Designing an antibody against a molybdopterin synthase sulfur carrier subunit

A glutamate in a loop just beyond a helix was the most distinctive residue of this site, surrounded by side chains from both antibody chains. The target was the molybdopterin synthase sulfur carrier subunit from Puniceicoccus, and the binder was an antibody Fv. Nothing here was measured: the structures were computed, and every binding outcome was inferred from them.

Target sequence: MNTVTILYFGLLKEEAGVTEETISTELTTVSALYHNRATEHEISFPENSLKFARNEVFCDQHERINHGDTVAFMPPMAGG

Starting Fv: VH: EVQLVQSGPELKKPGASVKVSCKASGYTFTLGVMNWVRQAPGQGLEWMGWIKSFTGEPTYADDFKGRFVFSLDTSVSTAYLQISSLKAEDTAVYYCERKQNTRNWGQGTLVTVSS VL: DIQVTQSPSSLSASVGDRVTITCITSTDKDVIINWYQQKPGKVPKLLISGSSILEPGVPSRFSGSGSGTDFTLTISSLQPEDVATYYCLQTSSPPKTFGQGTKVEIK

The predicted pose of the binder on its target:
Amino acid sequence: MNTVTILYFGLLKEEAGVTEETISTELTTVSALYHNRATEHEISFPENSLKFARNEVFCDQHERINHGDTVAFMPPMAGG
Amino acid sequence: EVQLVQSGPELKKPGASVKVSCKASGYTFTLGVMNWVRQAPGQGLEWMGWIKSFTGEPTYADDFKGRFVFSLDTSVSTAYLQISSLKAEDTAVYYCERKQNTRNWGQGTLVTVSS
Amino acid sequence: DIQVTQSPSSLSASVGDRVTITCITSTDKDVIINWYQQKPGKVPKLLISGSSILEPGVPSRFSGSGSGTDFTLTISSLQPEDVATYYCLQTSSPPKTFGQGTKVEIK
């Protein structure tokens, strides 16, 4: 079990209904984490439309997550 | 305030088709996911699947692959459930439902299939 | 697909009793259980999200707990207005899966 903090930006924040959450998880990749959160929050954006960051550094969906990490989900830039 | 208003009850014969509508208001319709849930008379709830607004892509539970089709019309903020080749066992209340802060349910649409 | 087995299918208890309803899942990997209440003739109402988060406006006598495969809805002191059918829903991986329901009645 790892404790991970997740940040939601832009329209993802609107769909998720939260800006930030902290969870305990056995999931080990950014991709798996996103699918888990998108299922629970019913987020409609596909993974390949997003940008990701781990601890303030851009990463792809294959990035491994570790205990204490902060992971950001960022939607396509739409100017709003 | 989120509202989901469904079309009225339907009485159909076996083999016919039905299209249930779910008109949404109080949120940005092009965001999020619309779920469909079935409840046969006196029975439990069944998740039928969902349709994602961003892509228009539906996902169906196994028992609902085939005759059940979800769609959206964003110009009128309405989700649809179409059931073809109706069978007696399709008799149920059909709910649309979505998450927006809390969970918001349509009032349900009774579809009765009887010979 | 994640299977969910809910028990009991029905129960009868006195006002003030502690009531426990259980859902068992076919996997222990990052399972999330929501709990719903449905009164006769009404649409379902979400009570508990995220396995343990009490929804706004839901009385504090309701609580959700559990981890791994075992999840529980507890009513600490049953009230007459709690007569309903209760459903768990696994919501961590589609297809989402409802339990078969537990009908709660007052003796």
């Amino acid at each position: 079990m790892n404790t991970v903090t997740i940040l939601y930006f832009g329209l993802l924040k609107e769909e998720a209904g939260v800006t930030e959450e902290t969870i305990s998880t056995e999931l080990t990749t950014v991709s798996a984490l996103y699918h888990n959160r998108a299922t629970e929050h019913e987020i409609s954006f596909p993974e390949n439309s997003l940008k990701f960051a781990r601890n303030e550094v851009f990463c792809d969906q294959h990035e491994r997550i570790n205990h204490g990490d902060t992971v950001a989900f960022m939607p396509p830039m739409a100017g709003g | 305030e989120v509202q989901l208003v469904q079309s009225g009850p339907e009485l159909k014969k076996p083999g016919a088709s039905v299209k249930v509508s779910c008109k949404a208001s109080g949120y940005t319709f092009t965001l999020g996911v619309m779920n469909w849930v079935r409840q046969a008379p006196g029975q439990g709830l069944e998740w039928m699947g969902w349709i994602k607004s961003f892509t228009g892509e539906p996902t169906y539970a196994d028992d609902f692959k085939g005759r059940f089709v979800f769609s959206l019309d964003t110009s009128v903020s309405t989700a649809y459930l179409q059931i073809s080749s109706l069978k007696a066992e399709d008799t149920a209340v059909y709910y649309c439902e979505r998450k927006q802060n809390t969970r918001n349910w349509g009032q349900g649409t009774l579809v009765t299939v009887s010979s | 697909d994640i299977q969910v087995t809910q028990s009991p299918s029905s129960l009868s208890a006195s006002v003030g009793d502690r009531v426990t309803i259980t859902c068992i899942t076919s996997t222990d990997k990052d399972v999330i259980i929501n709990w719903y209440q449905q009164k006769p003739g009404k649409v379902p109402k979400l009570l508990i999200s995220g396995s343990s988060i009490l929804e706004p406006g839901v009385p504090s006598r309701f609580s959700g707990s559990g981890s791994g495969t075992d999840f529980t809805l507890t009513i600490s002191s049953l009230q007459p207005e709690d007569v309903a059918t209760y459903y768990c829903l696994q919501t961590s991986s589609p297809p989402k899966t409802f339990g078969q329901g537990t009908k709660v009645e007052i003796k």

Antibody residues are marked heavy or light and numbered sequentially along each chain; unmarked residues belong to the target. The glutamate, E42, began with salt bridges to heavy R103 and light K96 and a hydrogen bond to heavy N35. Heavy F54 lay against S44, F45 and P46, while light D30 reached T25 and E26. Each trial edited the parent sequence, meaning the best design up to that point, and only a predicted improvement replaced it.

Trial 1. Heavy G32E, light G50Y and light P94K were predicted to weaken binding greatly. In the parent sequence, heavy G32 made a backbone hydrogen bond with E15, light G50 grazed E40, and light P94 rested on T39. The variant could not be placed reliably, so crowding or repulsion between heavy E32 and E15 was only a possible cause.

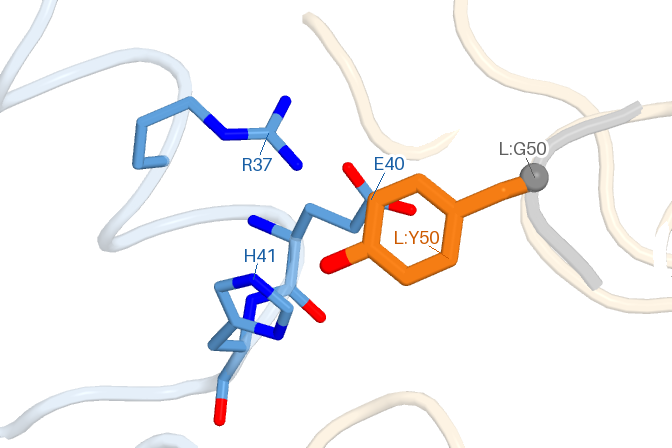
Light G50Y, overlaid on the parent pose near R37, E40 and H41, with the old side chain gray, the new one orange and target residues blue. The close-ups each come from a single predicted structure, whose polar contacts are dashed; only those that persist from model to model count as bonds in the text.

Trial 2. Heavy L31N, heavy T55I and light T91I gave weaker predicted binding. Heavy L31 had leaned on L11, E14 and E15, whereas asparagine met E15 and F45. Heavy I55 kept the P46 contact, and light I91 only brushed T39. Losing nonpolar contact with L11 may have outweighed a new backbone hydrogen bond between heavy G32 and S44.

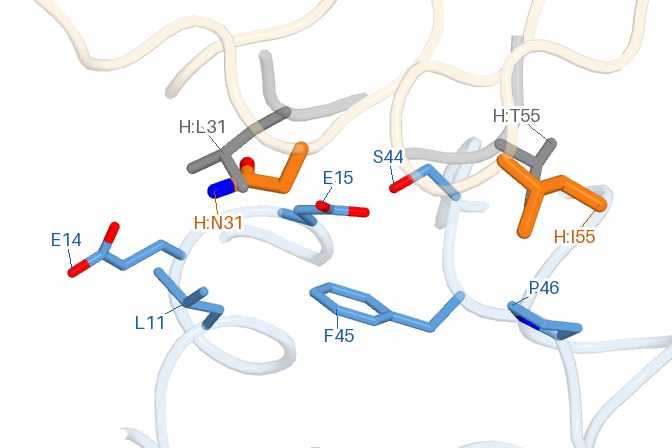
Heavy L31N and heavy T55I, with L11, E14, E15, S44, F45 and P46.

Trial 3. With heavy K99F and heavy R103H, predicted binding weakened sharply. The lysine had hydrogen-bonded to the A16 backbone, and the arginine had paired with E42. No dependable pose emerged, but phenylalanine's side chain cannot donate that bond and histidine is mostly neutral, so both interactions were plausibly lost.

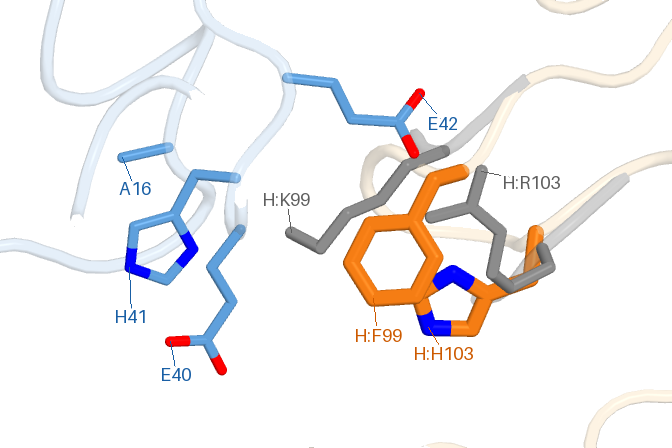
Heavy K99F and heavy R103H beside A16, E40, H41 and E42.

Trial 4. Light D30L, light G50Y and light S92N left predicted binding essentially unchanged. Light L30 gave up hydrogen bonds to T25 and the E26 backbone, while light Y50 settled against E40 and hydrogen-bonded to it. Light N92 stayed peripheral. Gain and loss may have cancelled, and the parent sequence was retained.

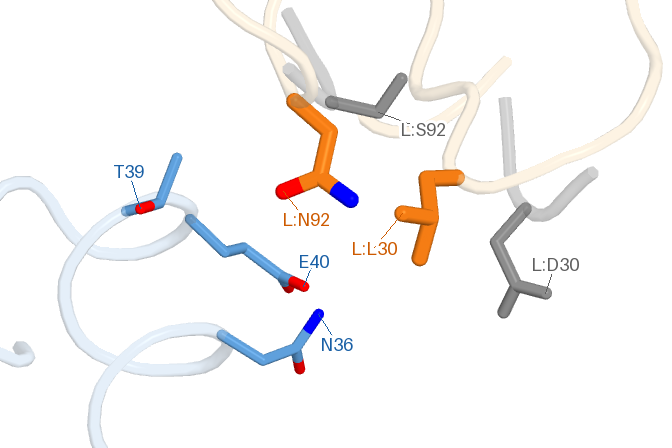
Light D30L and light S92N near N36, T39 and E40, with the old binder overlaid on the new pose.

Trial 5. Heavy F54Y and light S92P were predicted to strengthen binding. The tyrosine preserved ring contact with S44, F45 and P46 and added a backbone hydrogen bond with S44. Light S92 had skimmed N36 and T39; proline sat against T39 and E40, perhaps also stiffening its loop. Heavy T28 and heavy T30 gained backbone hydrogen bonds with E14 and S44, respectively. Either edit could have been responsible, and both entered the parent sequence.

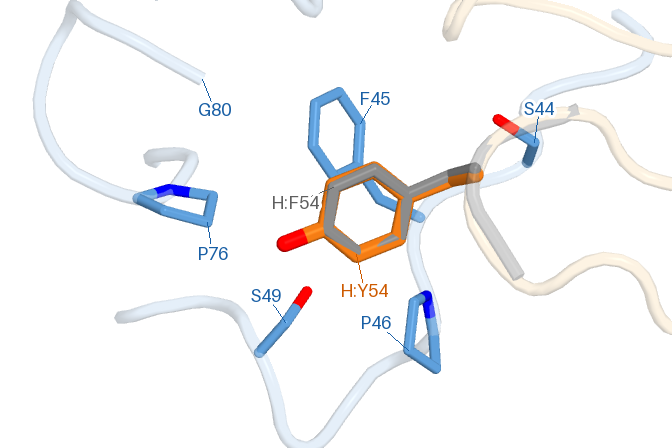
Heavy F54Y with S44, F45, P46 and neighboring target residues.

Trial 6. Heavy K99R and heavy N101K weakened binding in the prediction. Heavy K99 only grazed the target in this parent sequence, whereas arginine hydrogen-bonded to the backbones of E15, A16 and H41. Heavy position 101 had no stable contact before or after. These contacts did not explain the decline.

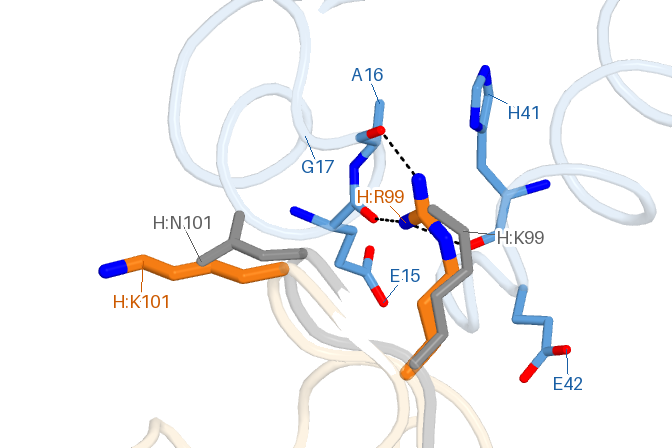
Heavy K99R and heavy N101K near E15, A16, G17, H41 and E42.

Trial 7. Heavy K52N, combined with heavy K99R and heavy N101K, was also predicted to weaken binding. Asparagine kept the lysine's contact with S44 and added a hydrogen bond to its backbone. Heavy R99 reached E15 and H41, while heavy K101 found no steady partner. The backbone bonds from heavy T28 to E14 and heavy Y54 to S44 disappeared, possibly offsetting the gains.

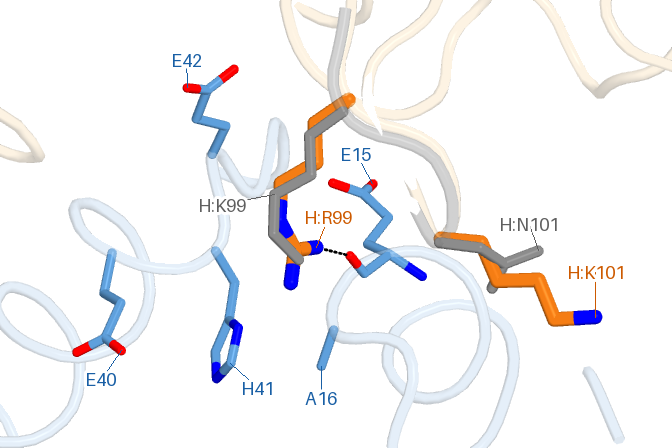
Heavy K99R and heavy N101K with E15, A16, E40, H41 and E42.

Trial 8. For heavy K52N, heavy N101K and light D30E, the prediction was weaker binding. Heavy N52 again bonded to the S44 backbone, and the same heavy T28 and heavy Y54 bonds vanished. Heavy K101 and light E30, at previously unengaged positions, merely brushed G17 and N36, respectively. Heavy N101K, shared with the previous two trials, was a suspect but was never tested alone.

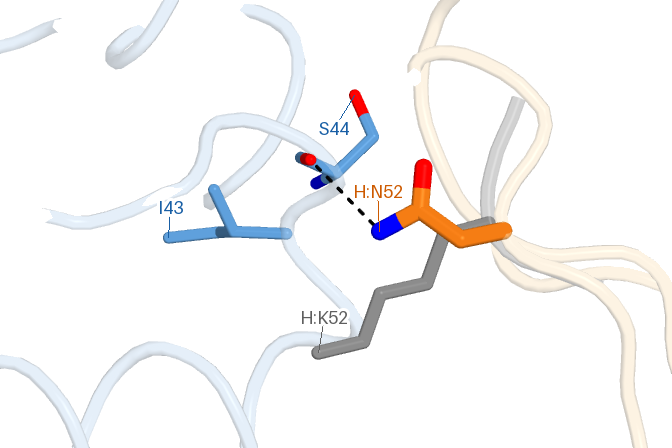
Heavy K52N beside I43 and S44.

Trial 9. Heavy K52N, light D30E and light P94L strengthened predicted binding. Heavy N52 bonded to the S44 backbone, and leucine pressed against T39, which proline had only skimmed. Where aspartate had lost steady contact, the longer light E30 hydrogen-bonded to T25 and the E26 backbone and lay against L27. Since trial 8 shared two of these edits, the difference pointed to adding light P94L, omitting heavy N101K, or both. All three edits were carried forward.

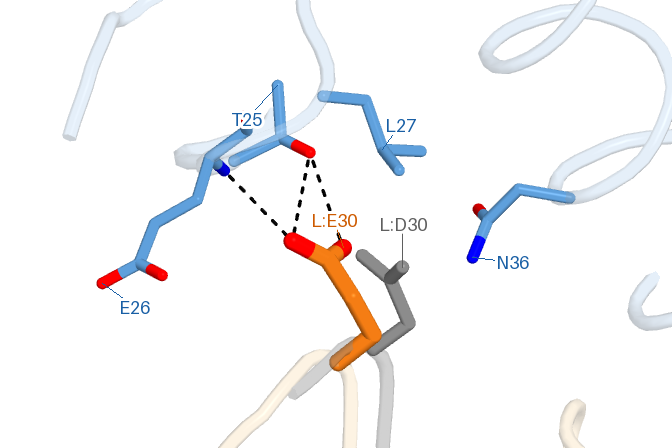
Light D30E near T25, E26, L27 and N36, with the old binder overlaid on the new pose.

Trial 10. Heavy N35R and light I32R were expected to weaken binding severely. Heavy R35 exchanged a hydrogen bond to E42 for a salt bridge, and light R32 left E40 to pair with E21. The pose shifted, pulling heavy Y54 off S44 and F45 and heavy L31 off E15. The bulky arginines apparently found acidic partners at the expense of the existing fit.

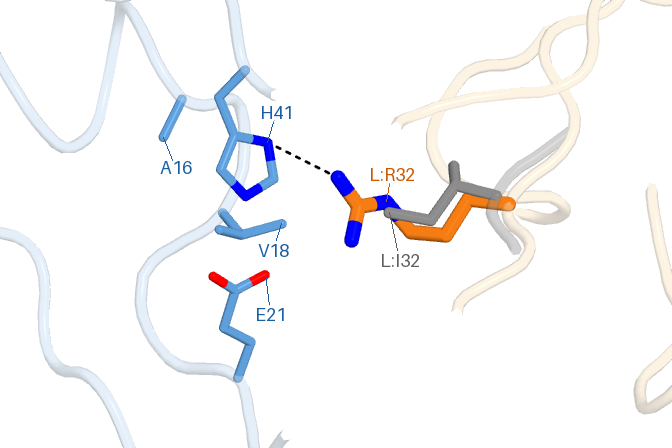
Light I32R near A16, V18, E21 and H41, with the old binder overlaid on the new pose.

Trial 11. After light K29R, light I32H and light T91R, modelled binding was weaker. Light T91 had hydrogen-bonded to E40; arginine formed a salt bridge there and bonded to the T39 and E40 backbones. However, light R29 lost the E26 salt bridge, light H32 loosened contact with E40, and light E30 lost its E26 backbone bond. Loosening this loop probably cost more than the arginine supplied.

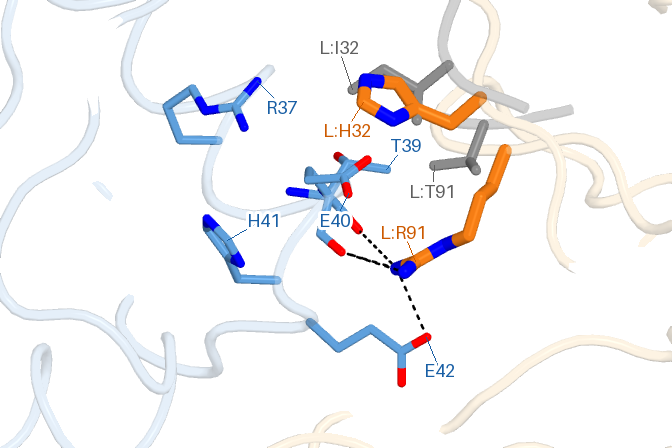
Light T91R and light I32H with R37, T39, E40, H41 and E42.

Trial 12. Heavy L31I, heavy Y54H and heavy R103S led to much weaker predicted binding. Isoleucine added contact with L11 and E14, but histidine no longer reached P46, and serine abandoned the E42 salt bridge. That lost charge pair was a likely cause, consistent with trial 3, although neither trial isolated it.

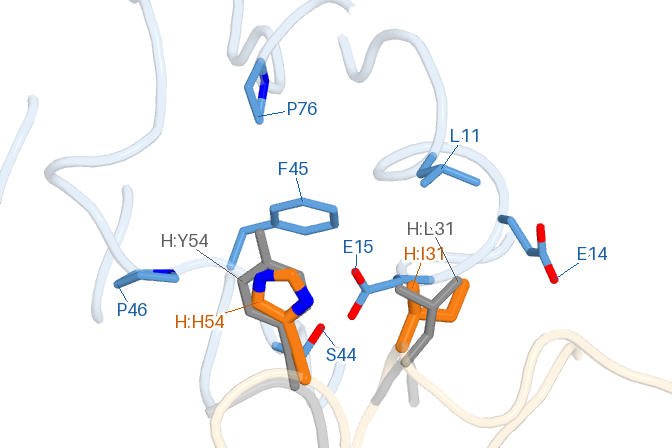
Heavy L31I and heavy Y54H among L11, E14, E15, S44, F45 and P46.

Trial 13. Heavy N52I, heavy K99Y and light P92G were predicted to weaken binding by a wide margin. They replaced the residues bonding to the S44 backbone, bonding to the E15 and A16 backbones, and resting on T39 and E40, respectively. Without a trustworthy pose, the damage could not be apportioned.

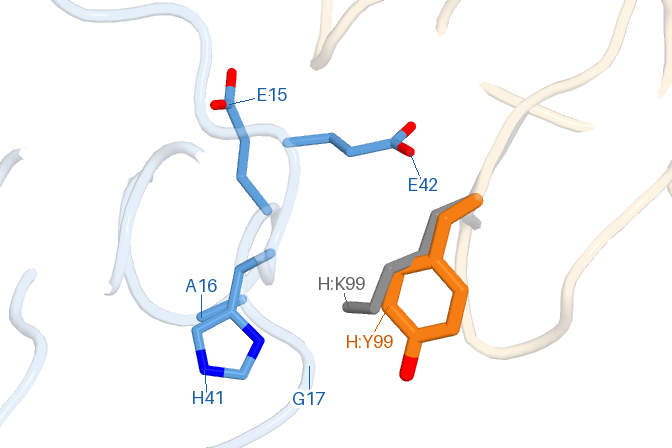
Heavy K99Y near E15, A16, G17, H41 and E42.

Trial 14. Under heavy N52T and light E30L, computed binding weakened greatly. Threonine still touched S44 and leucine still touched L27, but the hydrogen bonds to S44, T25 and E26 were gone, as was the bond between heavy G32 and S44. Simple contact seemed a poor substitute for polar groups with sufficient reach.

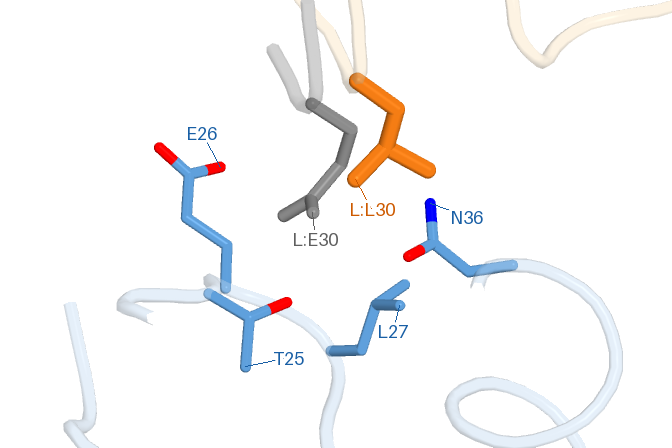
Light E30L with T25, E26, L27 and N36.

Trial 15. Heavy G32I, heavy Y54S and light P92Y produced a large drop in predicted binding. Heavy G32 had made backbone bonds with E15 and S44, heavy Y54 had covered S44 through P46, and light P92 had fitted against T39 and E40. The variant's placement was uncertain, but added bulk and a lost ring were both plausible causes.

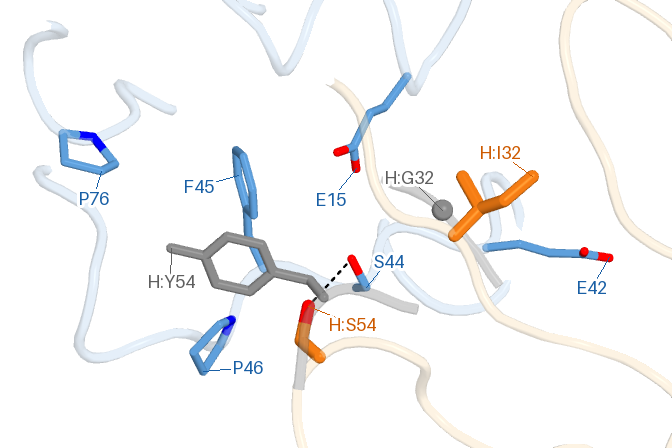
Heavy Y54S and heavy G32I near E15, E42, S44, F45 and P46.

The best design came from trial 9 and carried heavy K52N, heavy F54Y, light D30E, light S92P and light P94L. It was predicted to bind far more strongly than the start, with moderate confidence in its modelled interface.

Final Fv: VH: EVQLVQSGPELKKPGASVKVSCKASGYTFTLGVMNWVRQAPGQGLEWMGWINSYTGEPTYADDFKGRFVFSLDTSVSTAYLQISSLKAEDTAVYYCERKQNTRNWGQGTLVTVSS VL: DIQVTQSPSSLSASVGDRVTITCITSTDKEVIINWYQQKPGKVPKLLISGSSILEPGVPSRFSGSGSGTDFTLTISSLQPEDVATYYCLQTPSLPKTFGQGTKVEIK

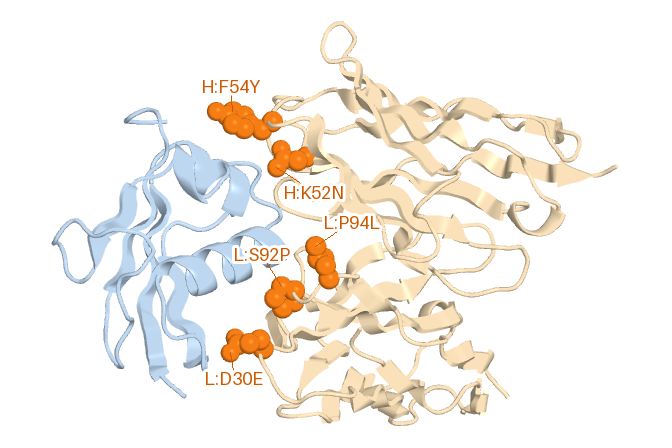
The final complex, with the target pale blue, the binder pale orange and side chains differing from the start as orange spheres.

The predictions favored a binder that held E42 with positive charges at heavy R103 and light K96 and a compact amide at heavy N35. Along S44 to P46, they favored an amide at heavy 52 and a large aromatic ring at heavy 54; near E15 and A16, glycine at heavy 32 and lysine at heavy 99. Nonpolar light I32, light P92 and light L94 covered T39 and E40, while light K29 and light E30 supplied charge and hydrogen bonds around T25 and E26.

The predictions disfavored combinations that enlarged heavy G32, replaced heavy K99 or heavy R103, put lysine at heavy 101, or added arginines to this acidic site. Because edits always came in groups, these preferences remained inferences, but new salt bridges repeatedly failed to pay off when existing contacts were lost.